# Varying a nanobody against the BTB domain of human SANBR

The target was the BTB domain of human SANT and BTB domain regulator of class switch recombination (SANBR). Its site combined a strand, neighbouring helices and loops, with several aromatic side chains among them.

Target sequence: MVIHVCDEAKNLKEDFTCPRDLLISEMKYFAEYLSMDAQRWEEVDISVHCDVHIFNWLIKYIKRNTKENKDCEMPTLEPGNVISILISSEFLKMDSLVEQCIQYCHKNM

Starting nanobody: QLQLVESGGGLVQAGGSMRLSCAASRNIIDSIEGWHRQAPGKQRELVAKIDQYAEAYADSVKGRFTISRDNTKNTVYLQMNSLKVEDTAVYYCAAEDKSNGPLYWGQGTQVTVSS

Residues are numbered sequentially along each chain, not by an antibody scheme. The target's strand ran from V44 to H49, its helices supplied Y29, Y33, M36 and F91, and a loop carried W41 and E43. The starting nanobody paired its CDR2 backbone with that strand.

All structures and binding changes described here were computed by a model that assessed predicted interfaces, and none was measured. Each design was made from, and compared with, the best one so far, called the working design.

## 1. K49T and A54Q

Changing CDR2 with K49T and A54Q was predicted to weaken binding greatly. K49 had hydrogen-bonded to target Y33, while A54 had nestled among target Y29, Y33 and V48. The model could no longer place the nanobody reliably. Glutamine may have crowded that space, but the two changes could not be judged separately.

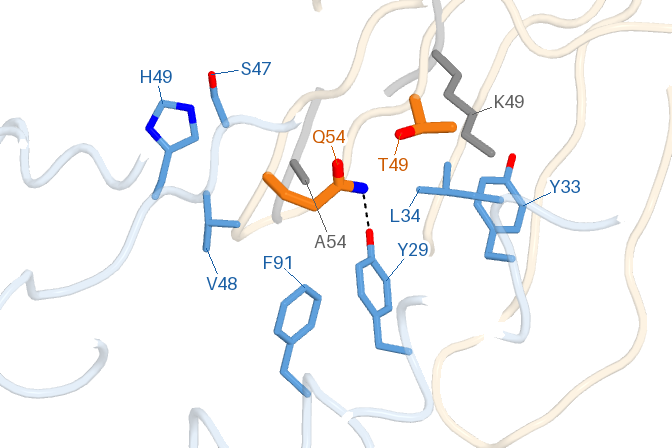
A54Q and K49T near target Y29, Y33 and V48, with old side chains gray, new ones orange and target residues blue. Here and below, any dashes link polar atoms that lie close in one sampled model; the text follows the consensus of the predictions, so the two can differ.

## 2. D51P

With D51P in CDR2, the nanobody was less likely to bind, by the model. Aspartate had hydrogen-bonded to target Y29 and rested against both Y29 and Y33, whereas proline kept only the Y33 contact. A new backbone bond from binder Q52 to Y29 apparently did not compensate, and binder L46 also lost touch with target W41.

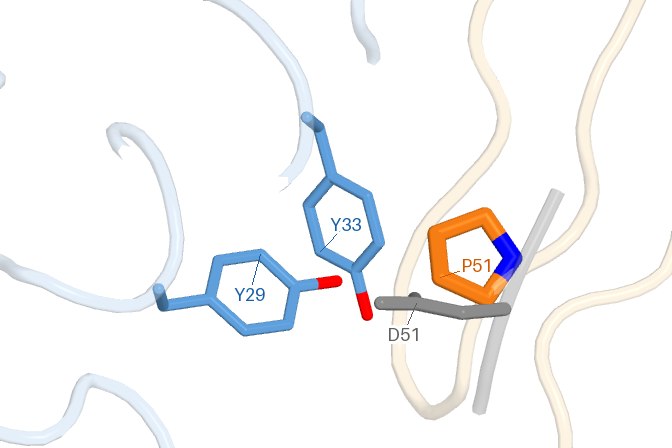
D51P beside target Y29 and Y33.

## 3. A56R and A58I

The CDR2 pair A56R and A58I was expected to hurt badly. A56 had sat against target Y33, W41 and I46, while A58 had only grazed W41. No dependable complex emerged afterwards. A long, charged arginine plausibly fitted poorly among those hydrophobic groups, although it was not tested alone.

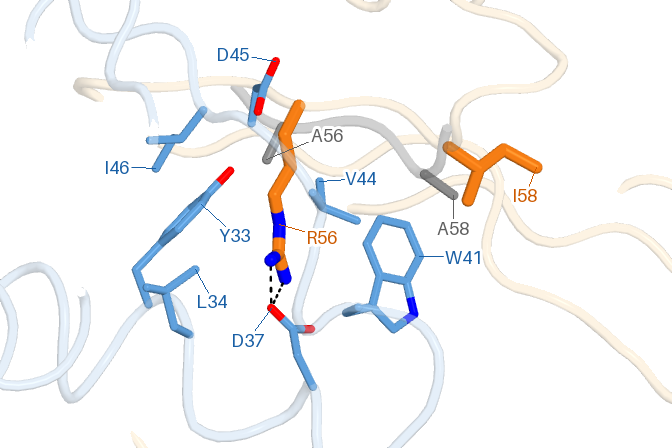
A56R and A58I with target Y33, W41 and I46.

## 4. E33M and A54T

Together, E33M in CDR1 and A54T in CDR2 were predicted to strengthen binding. Threonine preserved alanine's contacts with target Y29, Y33 and V48 and added a hydrogen bond to Y29. Binder position 33 made no consistent contact with either side chain. The compact hydroxyl-bearing threonine was thus the more visible explanation, though an indirect effect of methionine remained possible. Both changes entered the working design.

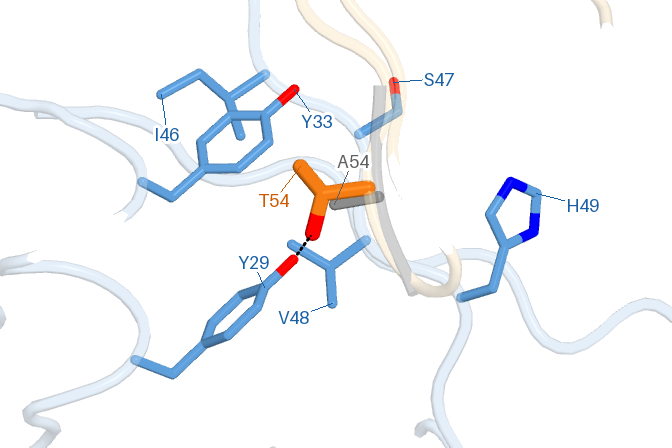
A54T among target Y29, Y33 and V48.

## 5. I50V and T54Y

I50V and T54Y, both in CDR2, made binding far less likely in the model. I50 had only brushed target Y33, but T54 had fitted closely against Y29, Y33 and V48. The variant had no reliable placement, perhaps because a rigid tyrosine ring needed more room than this recess offered.

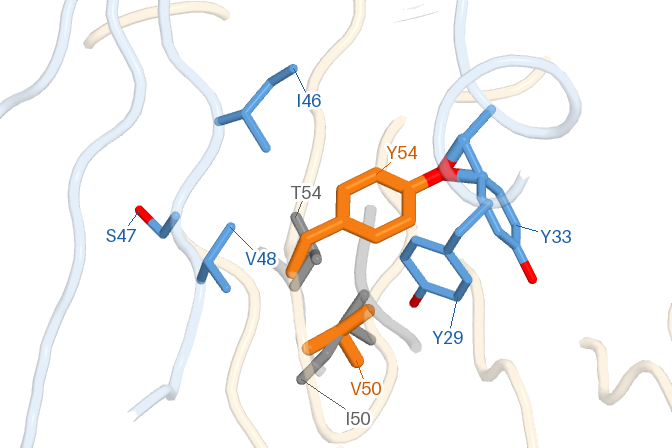
T54Y and I50V near target Y29, Y33 and V48.

## 6. A56Y and S99V

Combining A56Y in CDR2 with S99V in CDR3 sharply weakened predicted binding. A56 had lain against target Y33 and W41, whereas S99 had no lasting contact. The new complex was too uncertain to interpret. As in design 3, a large residue had replaced A56, suggesting limited space there.

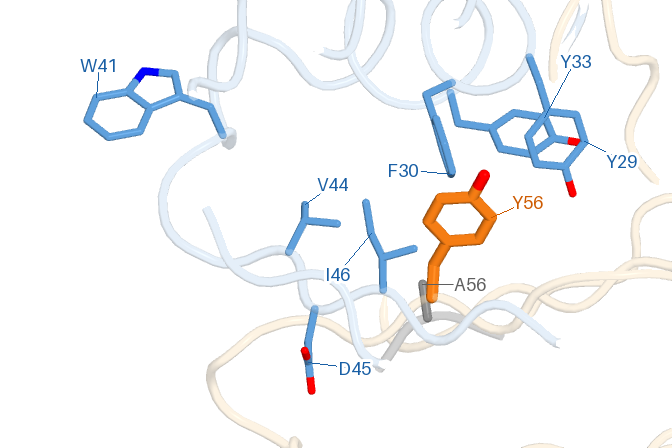
A56Y beside target Y33, W41 and I46.

## 7. Y53I and S99E

Y53I in CDR2 and S99E in CDR3 were expected to hurt severely. Like tyrosine, isoleucine touched target Y29 and F91 and kept the backbone bond to H49, and position 99 still had no steady partner. Nearby, binder T54 lost contact with target V48, and binder A56 lost a backbone bond to target Y33. These modest differences did not fully explain so large a drop.

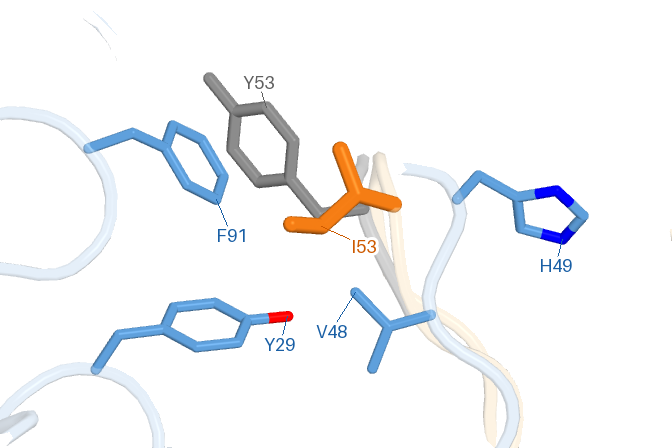
Y53I with target Y29, H49 and F91.

## 8. S31L and K49S

The design carrying S31L in CDR1 and K49S in CDR2 was more likely to bind, by the model. Lysine had reached the backbone of target Y33, and the much shorter serine still hydrogen-bonded to that residue. Position 31 made no regular contact before or after.

Binder T54 and A56 lost backbone bonds to Y33, but CDR3 gained ground: E96 bonded to target S35, and L103 met target M36. Removing the long lysine may have let the nanobody settle differently, though neither change was isolated. Both were carried forward.

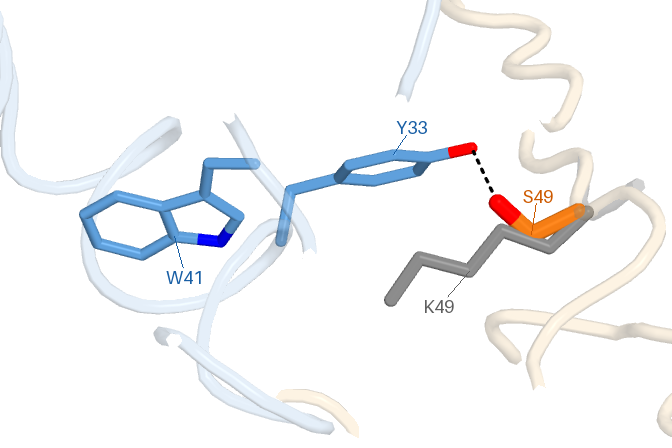
K49S near target Y33 and W41.

## 9. T54L and Y57V

In CDR2, T54L with Y57V was predicted to weaken binding. Leucine reached more of the target, including F30 and I46, but could bond to Y29 only through its backbone. Valine retained the backbone pairing with target D45. Meanwhile, the CDR3 contacts with target S35 and M36 disappeared, so extra local packing may have come at the expense of the fit elsewhere.

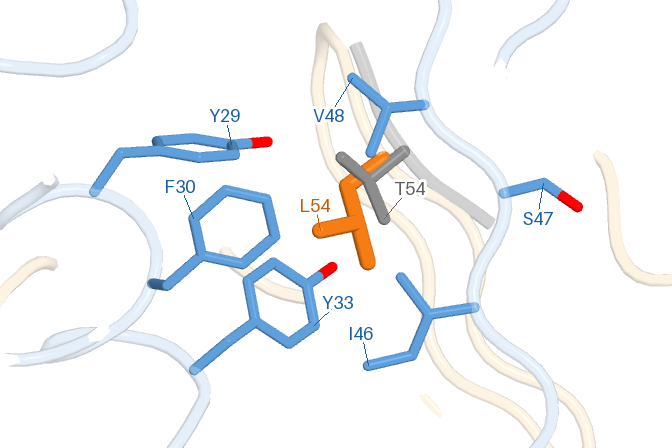
T54L among target Y29, F30, Y33, I46 and V48.

## 10. E96L

The single CDR3 change E96L was expected to help. Glutamate had hydrogen-bonded to target S35 and touched M36; leucine gave up the bond and lay against both. A nonpolar side chain probably suited the methionine better, avoiding the cost of drawing a charge out of water. Binder L46 also gained a backbone bond to target D37, and binder S49 and K98 settled against target Y33 and E32, respectively. E96L joined the working design.

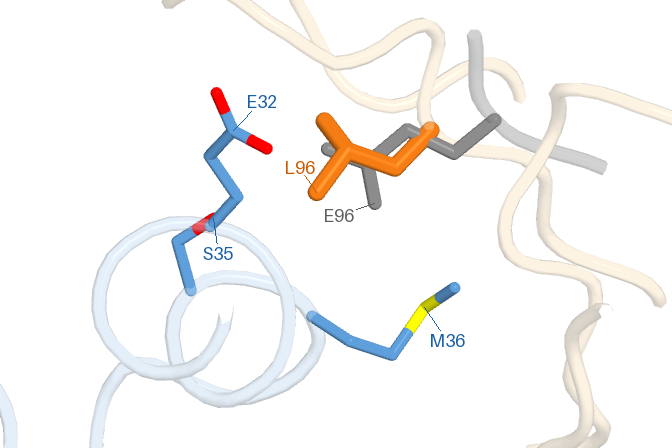
E96L beside target E32, S35 and M36.

## 11. Y53N

On its own, Y53N in CDR2 left the nanobody far less likely to bind, by the model. Tyrosine had leaned on target Y29 and F91, and with asparagine no trustworthy arrangement was found. A small polar amide apparently could not replace a broad ring against this aromatic surface.

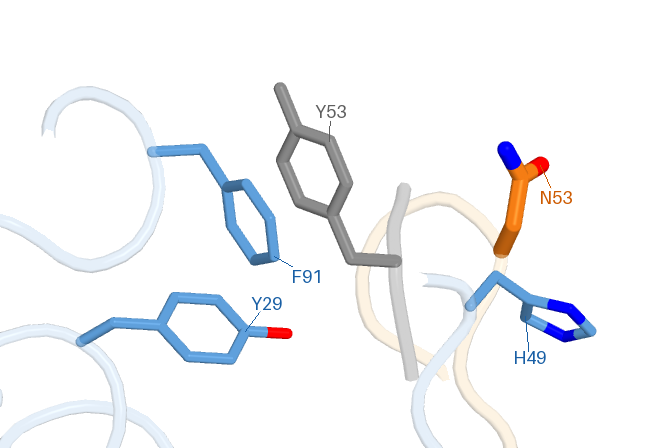
Y53N laid onto the earlier design's pose, near target Y29, H49 and F91.

## 12. Y57H and K98R

Y57H in CDR2 and K98R in CDR3 left predicted binding about the same. Histidine kept the bond to target D45, which used backbone atoms only. Arginine touched target E32 as lysine had, while also bringing its positive charge near target K93. Neither change was kept.

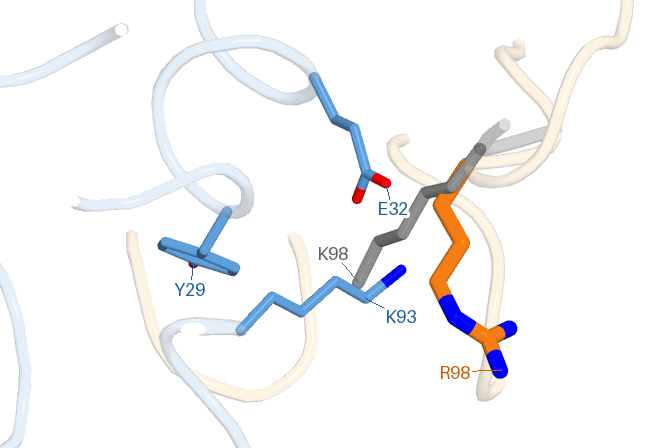
K98R with target E32 and K93.

## 13. Y53I and T54A

Pairing Y53I with T54A in CDR2 was expected to hurt. Isoleucine again preserved the contacts with target Y29, F91 and H49. Alanine still touched target Y33 and V48 but had no hydroxyl to offer Y29, and binder L46 lost its bond to target D37. The result was consistent with a useful threonine hydrogen bond, although losing the tyrosine ring could also have mattered.

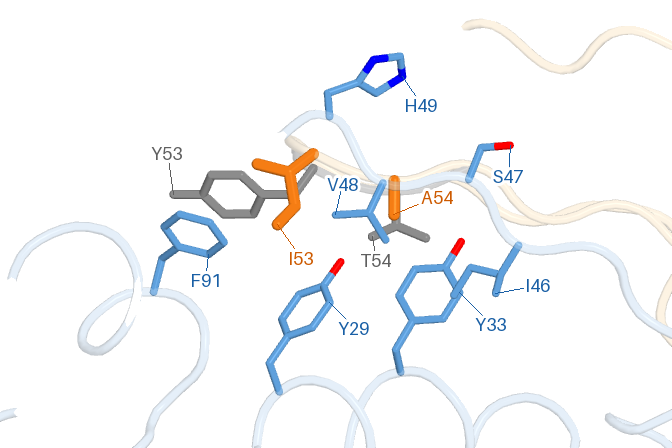
Y53I and T54A near target Y29, Y33, V48 and F91.

## 14. D51I and Y53M

For D51I and Y53M in CDR2, the model predicted much weaker binding. Both original residues had touched target Y29, with D51 supplying a hydrogen bond and Y53 also reaching target F91. The variant could not be positioned with confidence. Hydrophobic replacements alone seemed insufficient for a patch that offered both polar and aromatic contacts.

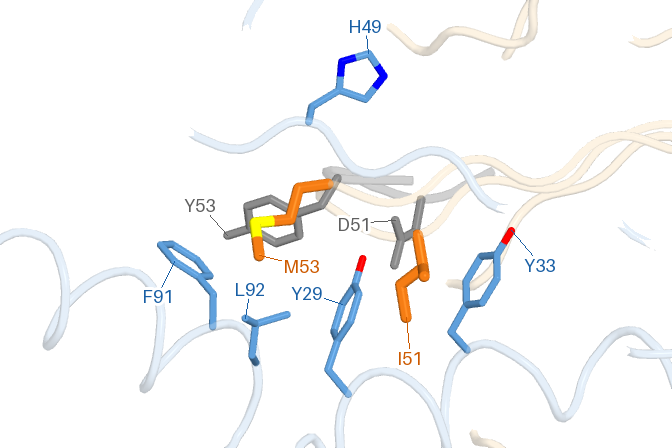
D51I and Y53M with target Y29, Y33 and F91.

## 15. I32D and Y53T

With I32D in CDR1 and Y53T in CDR2, binding became far less likely in the model. I32 had rested on target Y33 and M36, and Y53 on target Y29 and F91. No clear binding geometry remained. Each change put a more polar group against a largely nonpolar surface, so either could have been responsible.

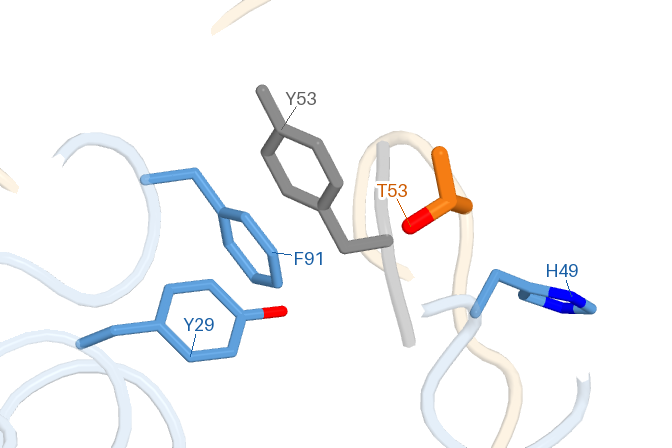
Y53T laid onto the earlier design's pose, beside target Y29, H49 and F91.

## 16. Y53L and T54A

The CDR2 changes Y53L and T54A were predicted to weaken binding. Leucine held on to target Y29 and the H49 backbone but touched V48 instead of F91. Alanine again lacked the bond to Y29, and CDR3 lost contacts with target S35 and E32. Like isoleucine, leucine appeared able to sustain the complex, but this pair did not match tyrosine and threonine.

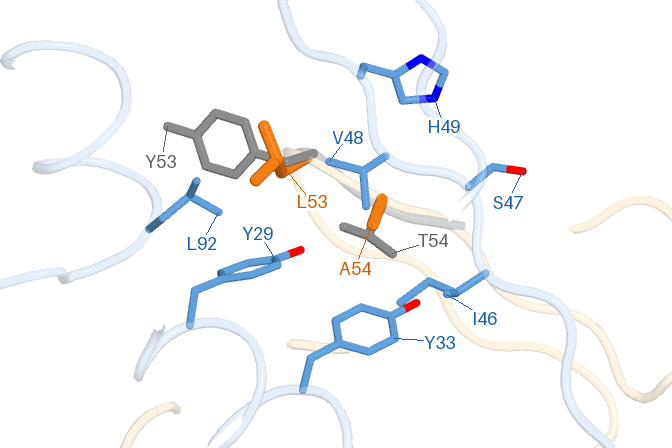
Y53L and T54A among target Y29, Y33, V48 and H49.

## 17. Y53D and S99P

Y53D in CDR2 plus S99P in CDR3 was expected to hurt greatly. The model found no convincing complex once a charged aspartate replaced the ring that had met target Y29 and F91. This echoed the asparagine result. S99 had no stable target contact, although proline could have altered the shape of its loop.

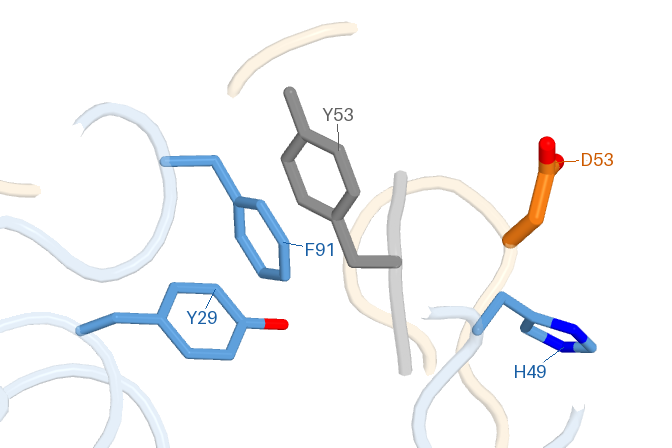
Y53D laid onto the earlier design's pose, with target Y29, H49 and F91.

## 18. K98E

After K98E in CDR3, the nanobody was about as likely to bind as before, by the model. Lysine had touched target E32, whereas glutamate found no consistent partner. Tolerance of a charge reversal suggested that this contact contributed little. The working design retained lysine.

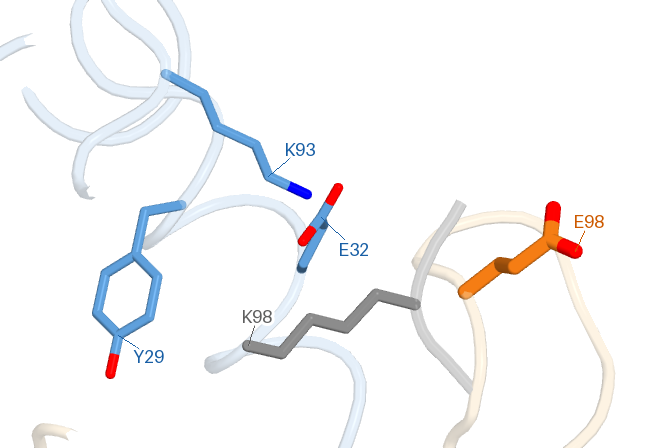
K98E near target E32 and K93.

## 19. A58I and L96N

A58I in CDR2 and L96N in CDR3 were predicted to weaken binding. Position 58 only skimmed target E43 and V44 with either side chain. Asparagine, however, made just glancing contact with target S35 and M36, where leucine had fitted closely. Binder L46 also lost its bond to target D37 and its contact with V44. Reduced nonpolar packing at position 96 was the likelier cause, though A58I could have contributed.

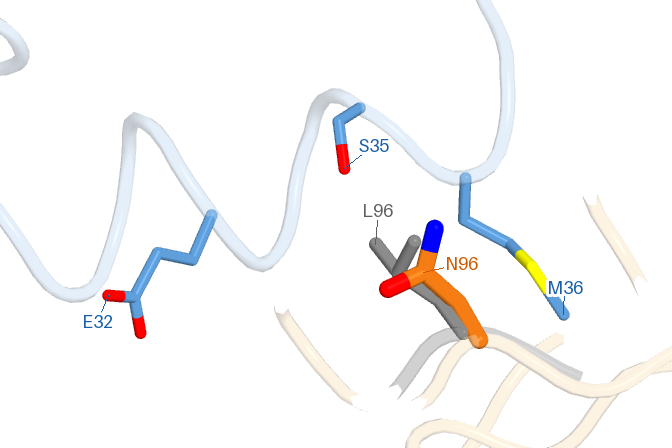
L96N beside target S35 and M36.

## The final design and what the target favored

The best nanobody was design 10, which carried S31L, E33M, K49S, A54T and E96L. It was predicted to bind far better than the start, and its interface was modelled with confidence.

Final sequence: QLQLVESGGGLVQAGGSMRLSCAASRNIIDLIMGWHRQAPGKQRELVASIDQYTEAYADSVKGRFTISRDNTKNTVYLQMNSLKVEDTAVYYCAALDKSNGPLYWGQGTQVTVSS

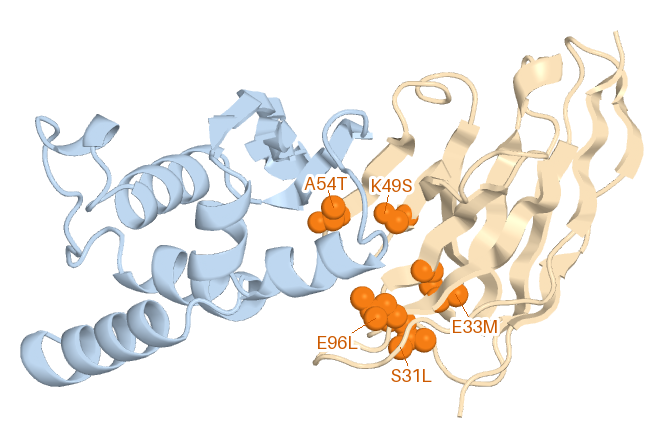
The final complex, with the target pale blue, the binder pale orange and side chains that differ from the start as orange spheres.

The predictions favored a binder whose backbone followed the target strand and adjoining loop, with binder Y53, E55, Y57 and D59 bonding to target H49, S47, D45 and E43, respectively. Around target Y29, Y33 and F91, the preferred binder side chains were tyrosine at 53, hydrogen-bonding aspartate at 51, compact threonine at 54 and serine at 49, with a small alanine at 56 beside target I46. Support for the last three came only from paired changes.

A second patch, around target M36, favored nonpolar company: leucine at binder position 96, alongside I32 and L103. Position 98 tolerated either charge, and the roles of L31 and M33 remained unresolved.

The predictions argued against small polar or charged residues at 53, proline at 51 and, less directly, bulky residues at 54 or 56 and polar replacements at 32 or 96.